# Antibody Fv variants against a Capnocytophaga RelE/ParE protein

The target was a RelE/ParE family plasmid stabilization system protein from Capnocytophaga.

Target sequence: MEVNWTNEAIESLRETLSYWSERNHSDVYSNKIIDEVESIETFLKEKPTQLSRFIEKIKLYKILIMKGKFALYYDFIEEENVIIIKFFRSTKQKPIGE

Starting Fv, numbered sequentially along each chain: VH: QVQLVQSGAEVKKPGSSVKVSCKASGYYFKVNPVSWVRQAPGQGLEYLGYIDPSNDKTNYNEKFKGRVTITADKSTSTAYMELSSLRSEDTAVYYCARIKNGFYGLSPFDVWGQGTMVTVSS VL: DVVMTQSPLSLPVTLGQPASISCRSSQSVENLLGFNFLNWFQQRPGQSPRRLIYKASSRASGVPDRFSGSGSGTDFTLKISRVEAEDVGVYYCMQSNKLPYTFGQGTKLEIK

Co-folded model of the target and the binder:
Amino acid sequence: MEVNWTNEAIESLRETLSYWSERNHSDVYSNKIIDEVESIETFLKEKPTQLSRFIEKIKLYKILIMKGKFALYYDFIEEENVIIIKFFRSTKQKPIGE
Amino acid sequence: QVQLVQSGAEVKKPGSSVKVSCKASGYYFKVNPVSWVRQAPGQGLEYLGYIDPSNDKTNYNEKFKGRVTITADKSTSTAYMELSSLRSEDTAVYYCARIKNGFYGLSPFDVWGQGTMVTVSS
Amino acid sequence: DVVMTQSPLSLPVTLGQPASISCRSSQSVENLLGFNFLNWFQQRPGQSPRRLIYKASSRASGVPDRFSGSGSGTDFTLKISRVEAEDVGVYYCMQSNKLPYTFGQGTKLEIK
Repeated sequence: MEVNWTNEAIESLRETLSYWSERNHSDVYSNKIIDEVESIETFLKEKPTQLSRFIEKIKLYKILIMKGKFALYYDFIEEENVIIIKFFRSTKQKPIGE
Repeated sequence: QVQLVQSGAEVKKPGSSVKVSCKASGYYFKVNPVSWVRQAPGQGLEYLGYIDPSNDKTNYNEKFKGRVTITADKSTSTAYMELSSLRSEDTAVYYCARIKNGFYGLSPFDVWGQGTMVTVSS
Repeated sequence: DVVMTQSPLSLPVTLGQPASISCRSSQSVENLLGFNFLNWFQQRPGQSPRRLIYKASSRASGVPDRFSGSGSGTDFTLKISRVEAEDVGVYYCMQSNKLPYTFGQGTKLEIK
């Protein structure tokens, strides 16, 4: 099982990390986000759909991290054994396709 | 299984060109760049350049500027490297390698092709 | 270009003993987020290179825990806690913080 990221998803994550590090004058919260993203990548490799909700309108799975503060939206291409992280968003933003 | 499978060995004359292919499987080709690295017999590793298939942008090592061209075909998940104006010093094994596009940045050369021997001789 | 210098270039080691390889860069390989983009590769005789370590200290998948990486900024070390016969080959460090990516000269590890 492979987990890959689109450039859009990576850029959104990097912007979030930079925002919180600057706002807090500390990397502590940004490092927690990184740790959770790493954990979610490992979890999705083992259980690609178990804790996710499928959003029919956009044909993507959605999983929450950081006690529901952020969402990852991903495609699971079962026949290729690949997960593609397409969006990373704060849950204070409008949900995609809901 | 993530794999990079390269085209077979080539024997070339000086002044000609060679084009080596690298077929990717087991991952999303479009979002992960492919790079080329060469190794002359008994020598170290040397970076040639890469291509990002999502936007076709390339980077080339200045040492090879004007002689190396790297391309990608997303429909076949295949990258190509063409080296022109071949000299005997270009005799080497040429590897393709994946640059994984990860959340913390580019993670280069986590998967390598099997290598393609290119021999340039008169 | 960032110059990468390995030491030693030849490393004879007795089976079961530790081994250590040094890599020094001419410029810091730390990015703006504090990650050290220093990689270690192993090339067994007749094989393609294989990534052992990325981000200076992160072990790649399937790499035995006897391999460890350390260091920051410009000075880095690869350690093998107990050398096995399968560890014979050439080891390369590589910086990936700035283009072009540049390798060290290689360290040939041999069983003596």

All structures and binding outcomes here were predicted by a model, and none was measured experimentally.

## Trial 1

Heavy Lys100Arg and Asn101Trp, both in CDR-H3, lowered computed binding relative to the starting design. Heavy Lys100 had sat near the like charge of target Lys45, while heavy Asn101 had hydrogen-bonded to target Asn7 and packed against Ile10. The variant could not be placed reliably, so its contacts were unknown. The starting design remained the current lead.

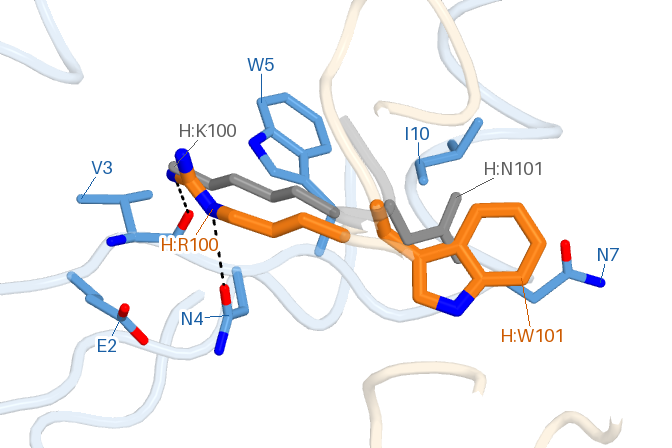
Heavy Lys100Arg and Asn101Trp are shown near target Asn4, Asn7 and Ile10, with old side chains gray, new ones orange and target residues blue. Here and below, any dashes link polar atoms that lie close in one sampled model; some don't hold up in repeat predictions, and the text doesn't count them.

## Trial 2

Heavy Val31Ile in CDR-H1 and Phe103Met in CDR-H3 had a positive predicted effect, and both were kept. Heavy position 31 shifted from target Trp5 and Thr6 to Asn4. The methionine retained the phenylalanine's contacts with target Trp5, Leu13, Val37 and Glu38, but not Ile34 or Glu41.

Nearby, heavy Asn101 gained a backbone-to-backbone hydrogen bond with target Trp5, and heavy Tyr104 engaged target Ile34 and Glu38. Heavy Lys100 no longer lay near target Lys45, but heavy Ser54 lost its hydrogen bond to target Asn7, and light Lys55 its salt bridge to target Glu38. The interface seemed to have resettled, with neither substitution separately creditable.

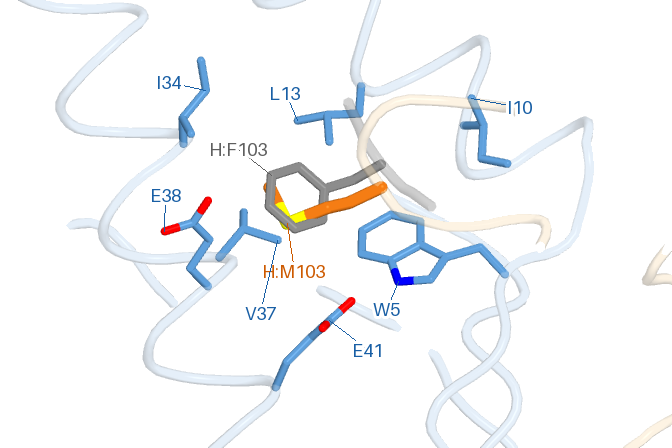
Heavy Phe103Met is shown among target Trp5, Leu13, Ile34, Val37, Glu38 and Glu41.

## Trial 3

With heavy Met103Arg and light Leu33Asn in CDR-L1, computed binding went down. The arginine formed salt bridges with target Glu38 and Glu41 but lost Leu13. The asparagine hydrogen-bonded to target Ser18, which the leucine had only grazed, while heavy Asn101 lost its bond to target Asn7. The new polar contacts may not have repaid the cost of shedding water, and the pair was dropped.

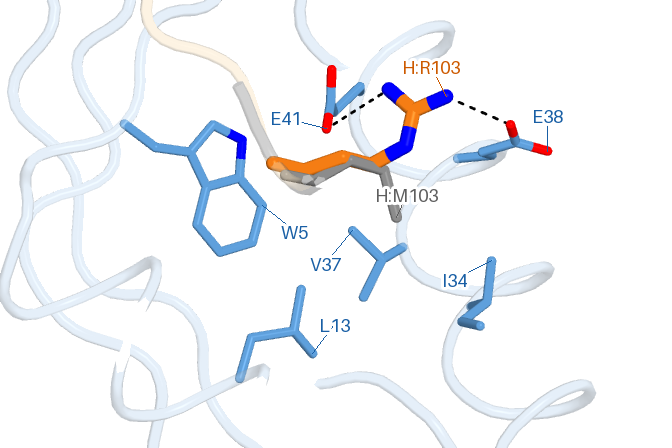
Heavy Met103Arg appears beside target Trp5, Leu13, Glu38 and Glu41.

## Trial 4

The predicted effect of heavy Tyr27Asn and Tyr28Arg in CDR-H1 was strongly negative. In the current lead, heavy Tyr27 brushed target Glu2 and Val82, and heavy Tyr28 rested on target Ile84. No dependable complex emerged for the variant. Losing aromatic cover over these strand residues was a plausible cause, though the substitutions were not tested separately.

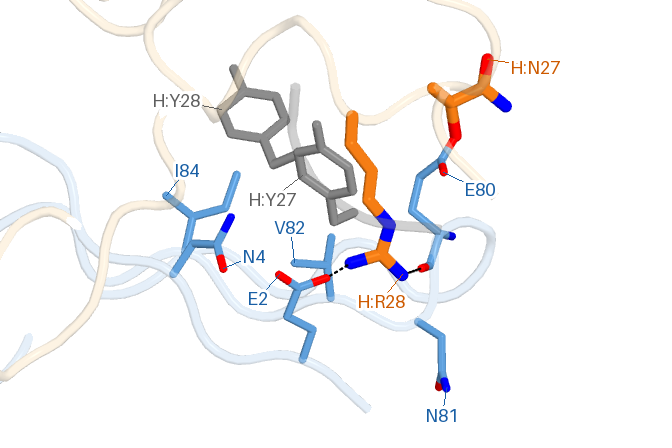
Heavy Tyr27Asn and Tyr28Arg are drawn with target Glu2, Val82 and Ile84.

## Trial 5

Heavy Asn101Gln with Met103Leu sent computed binding far down. The original residues had together contacted target Trp5 and helix residues including Asn7, Ile10, Leu13 and Val37. The model gave no trustworthy arrangement for the variant, so contacts could not explain the cost of this chemically conservative pair.

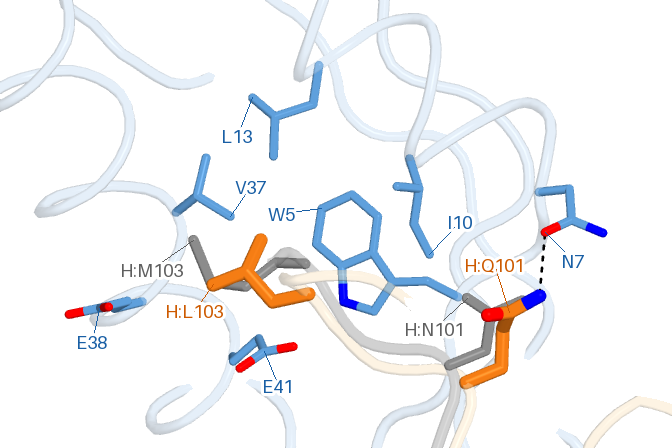
Heavy Asn101Gln and Met103Leu are shown near target Trp5, Asn7, Ile10 and Leu13.

## Trial 6

On its own, heavy Met103Val had a large negative predicted effect. No reliable binding geometry was obtained. The short, branched valine probably could not span target Trp5, Leu13, Val37 and Glu38 as methionine had.

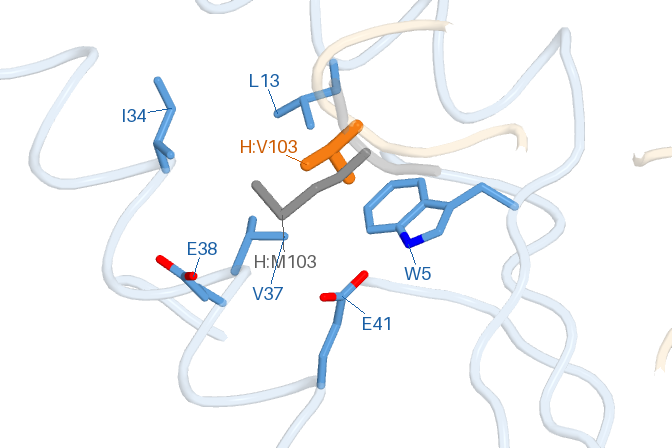
Heavy Met103Val is drawn among target Trp5, Leu13, Val37 and Glu38.

## Trial 7

Heavy Lys100Trp raised computed binding sharply and entered the current lead. Like lysine, tryptophan only skimmed target Glu2, Val3 and Asn4, so its own contacts did not explain the gain.

Elsewhere, heavy Tyr28 gained packing against target Glu80 and Val82. Heavy Asn101 gained a backbone hydrogen bond to target Asn4 while losing its bond to Asn7, and heavy Tyr104 stopped packing against target Glu38. The bulky, neutral ring may have helped seat the loops against the target's strands.

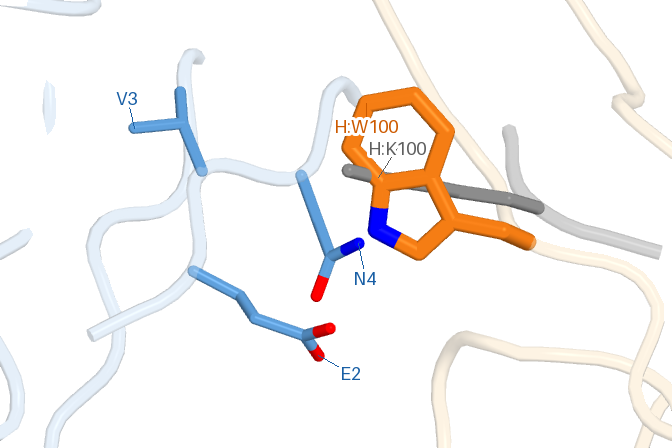
Heavy Lys100Trp appears alongside target Glu2, Val3 and Asn4.

## Trial 8

Light Asn31Asp in CDR-L1 had a positive predicted effect and was carried forward. Asparagine had made no lasting target contact, whereas aspartate formed a salt bridge with target Arg14 on a helix. Since the side chains are similar in size, the complementary charge was the likely cause.

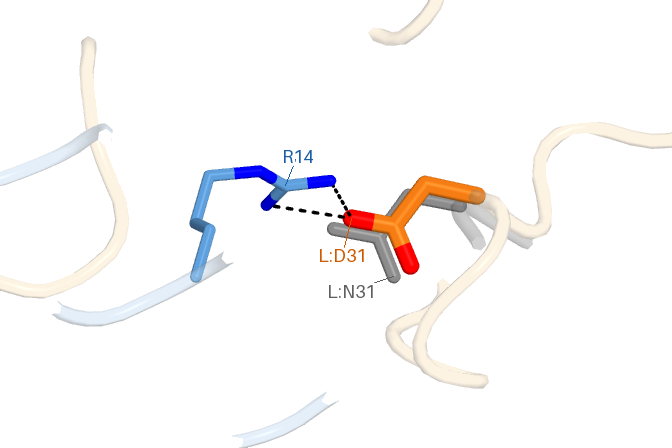
Light Asn31Asp is shown with target Arg14.

## Trial 9

After heavy Gly102Thr in CDR-H3, computed binding fell steeply. Both residues made only glancing contact with target Trp5 and Ile10. Heavy Trp100 and Asn101 gained packing, but heavy Tyr104 and light Phe35 both lost target Ile34. Glycine may have allowed a loop shape that the branched threonine could not adopt.

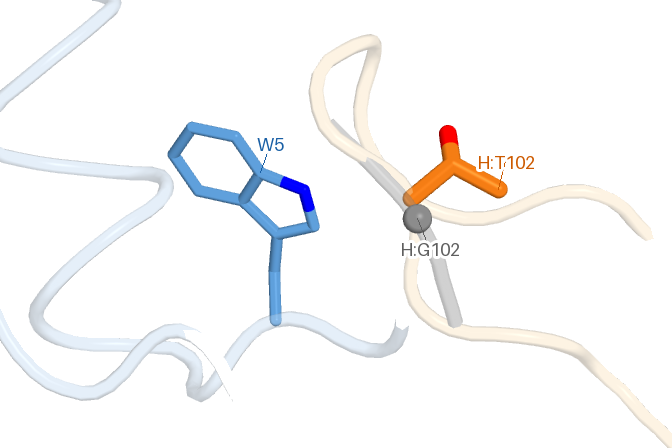
Heavy Gly102Thr is drawn next to target Trp5.

## Trial 10

For heavy Ile31Trp, the predicted effect was negative. Tryptophan kept the isoleucine's packing against target Asn4 and Thr6 and added Ile84, while heavy Asn101 gained a hydrogen bond to the backbone of target Trp5. These added contacts did not account for the decline, and isoleucine stayed.

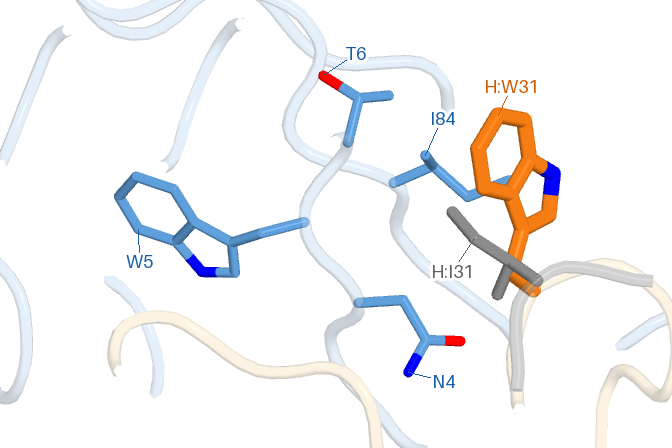
Heavy Ile31Trp appears with target Asn4, Trp5, Thr6 and Ile84.

## Trial 11

Heavy Asn101Lys moved computed binding up and joined the current lead. Lysine preserved the backbone hydrogen bonds to target Asn4 and Trp5, added packing against Trp5 and Ile10, and hydrogen-bonded to Asn7. Its slender hydrocarbon stem and polar tip apparently suited this mixed surface.

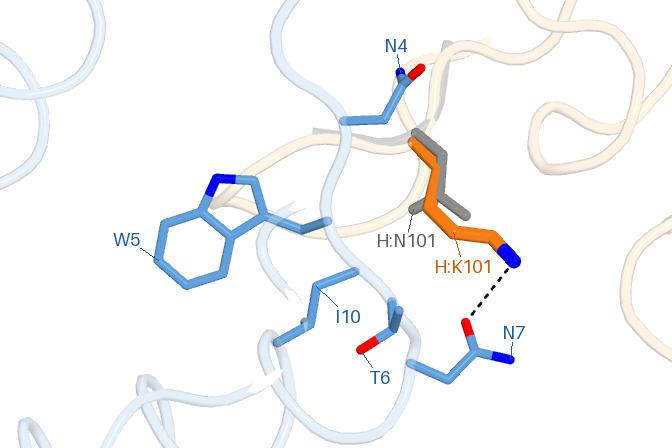
Heavy Asn101Lys is shown beside target Asn4, Trp5, Asn7 and Ile10.

## Trial 12

Together, heavy Gly105Asp in CDR-H3 and light Phe35Leu in CDR-L1 had a strongly negative predicted effect. Aspartate pressed against target Ile10, which glycine had scarcely reached, and leucine lost the phenylalanine's contact with target Ile34. A charge against a hydrophobic residue, the lost aromatic packing, or both could have been responsible.

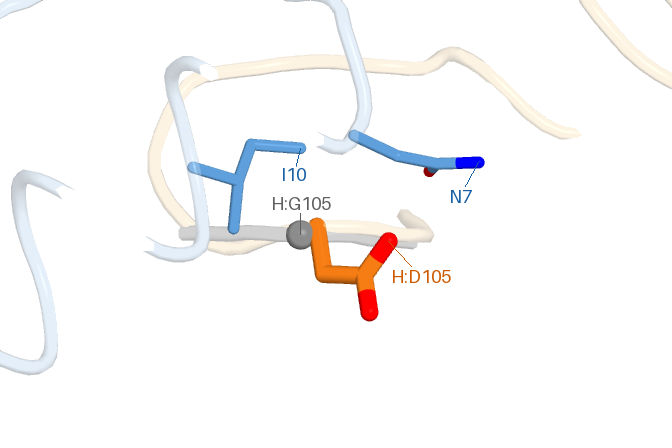
Heavy Gly105Asp is drawn near target Asn7 and Ile10.

## Trial 13

Heavy Lys101Trp brought computed binding far below that of the current lead. The backbone hydrogen bonds survived, and the ring packed against target Asn7 and Ile10, but the hydrogen bond to Asn7 and the packing on Trp5 disappeared. Heavy Ile31 also lost target Thr6. A broad, rigid ring seemed to fit here less well than lysine.

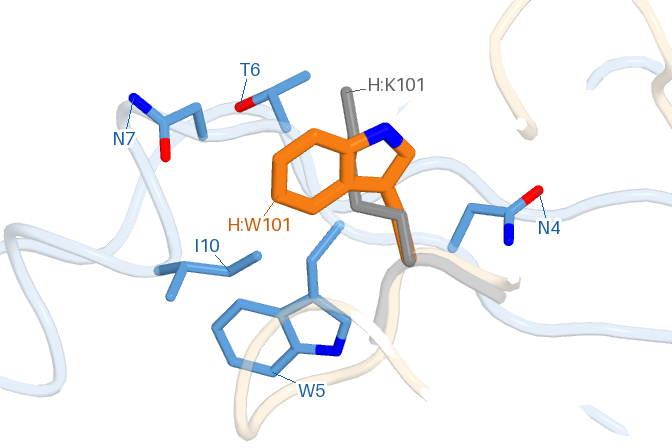
Heavy Lys101Trp appears among target Trp5, Thr6, Asn7 and Ile10.

## Trial 14

Heavy Met103Val, retried on the current lead, lowered computed binding. Valine held only target Trp5, giving up Leu13, Val37 and Glu38. New packing between heavy Tyr104 and target Glu38 did not compensate, supporting the inference that heavy position 103 needed reach.

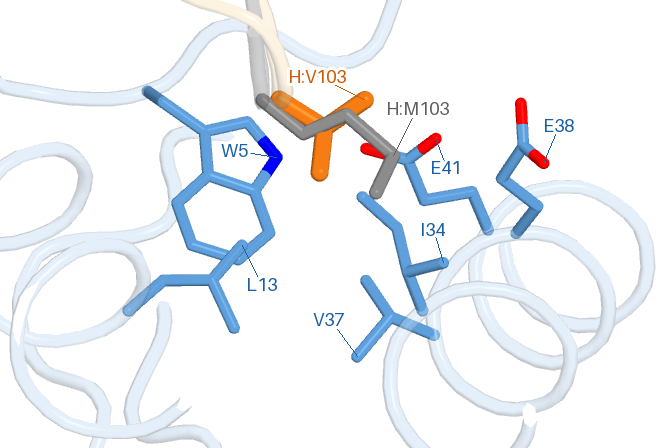
Heavy Met103Val is shown with target Trp5, Leu13, Val37 and Glu38.

## Trial 15

Heavy Asn55Val in CDR-H2 left computed binding essentially unchanged and was not kept. Either side chain merely brushed target Asn7, suggesting a peripheral position where polarity mattered little.

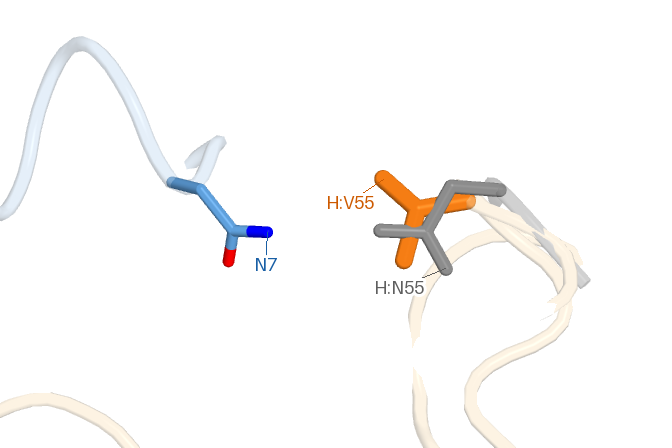
Heavy Asn55Val is drawn beside target Asn7.

## Trial 16

The predicted effect of light Phe35Tyr was roughly neutral. Phenylalanine had packed against target Ile34, while tyrosine lightly touched Ile34 and Leu17. The added hydroxyl seemed tolerated without benefit, so phenylalanine stayed.

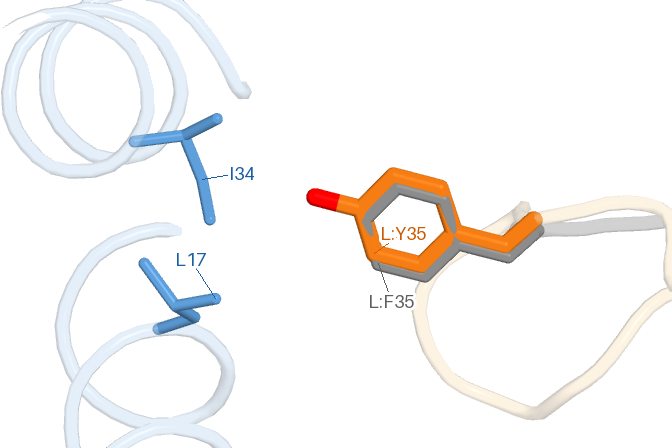
Light Phe35Tyr appears near target Leu17 and Ile34.

## Final design

The best design carried heavy Val31Ile, Lys100Trp, Asn101Lys and Phe103Met, plus light Asn31Asp. Its computed binding was far above that of the start, and its interface was modelled with confidence.

Final sequence: VH: QVQLVQSGAEVKKPGSSVKVSCKASGYYFKINPVSWVRQAPGQGLEYLGYIDPSNDKTNYNEKFKGRVTITADKSTSTAYMELSSLRSEDTAVYYCARIWKGMYGLSPFDVWGQGTMVTVSS VL: DVVMTQSPLSLPVTLGQPASISCRSSQSVEDLLGFNFLNWFQQRPGQSPRRLIYKASSRASGVPDRFSGSGSGTDFTLKISRVEAEDVGVYYCMQSNKLPYTFGQGTKLEIK

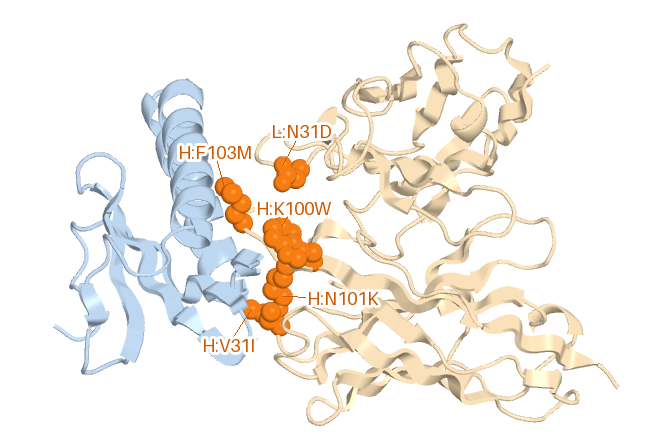
The final complex is shown with the target pale blue, the binder pale orange and side chains differing from the start as orange spheres.

## What the predictions favored

Heavy CDR-H3 carried the core of the interface. The predictions favored tryptophan at 100, lysine at 101 against target Trp5, Asn7 and Ile10, and glycine at 102. At heavy 103 they favored a long, flexible, nonpolar methionine reaching target Trp5, Leu13 and Val37.

Around that core, they favored a mid-sized hydrophobic residue at heavy 31 and an acid at light 31 facing target Arg14. The best design also kept aromatics at heavy 28 over target Val82 and Ile84, and at heavy 104 and light 35 against target Ile34. Light Leu33 covered target Leu17, and heavy Arg98 paired with target Glu2.

The predictions disfavored tryptophan at heavy 31 or 101, threonine at heavy 102 and valine at heavy 103. Arginine at heavy 28 or 103 and aspartate at heavy 105 also fared poorly, though only paired trials tested them. Extra contacts alone did not ensure better computed binding.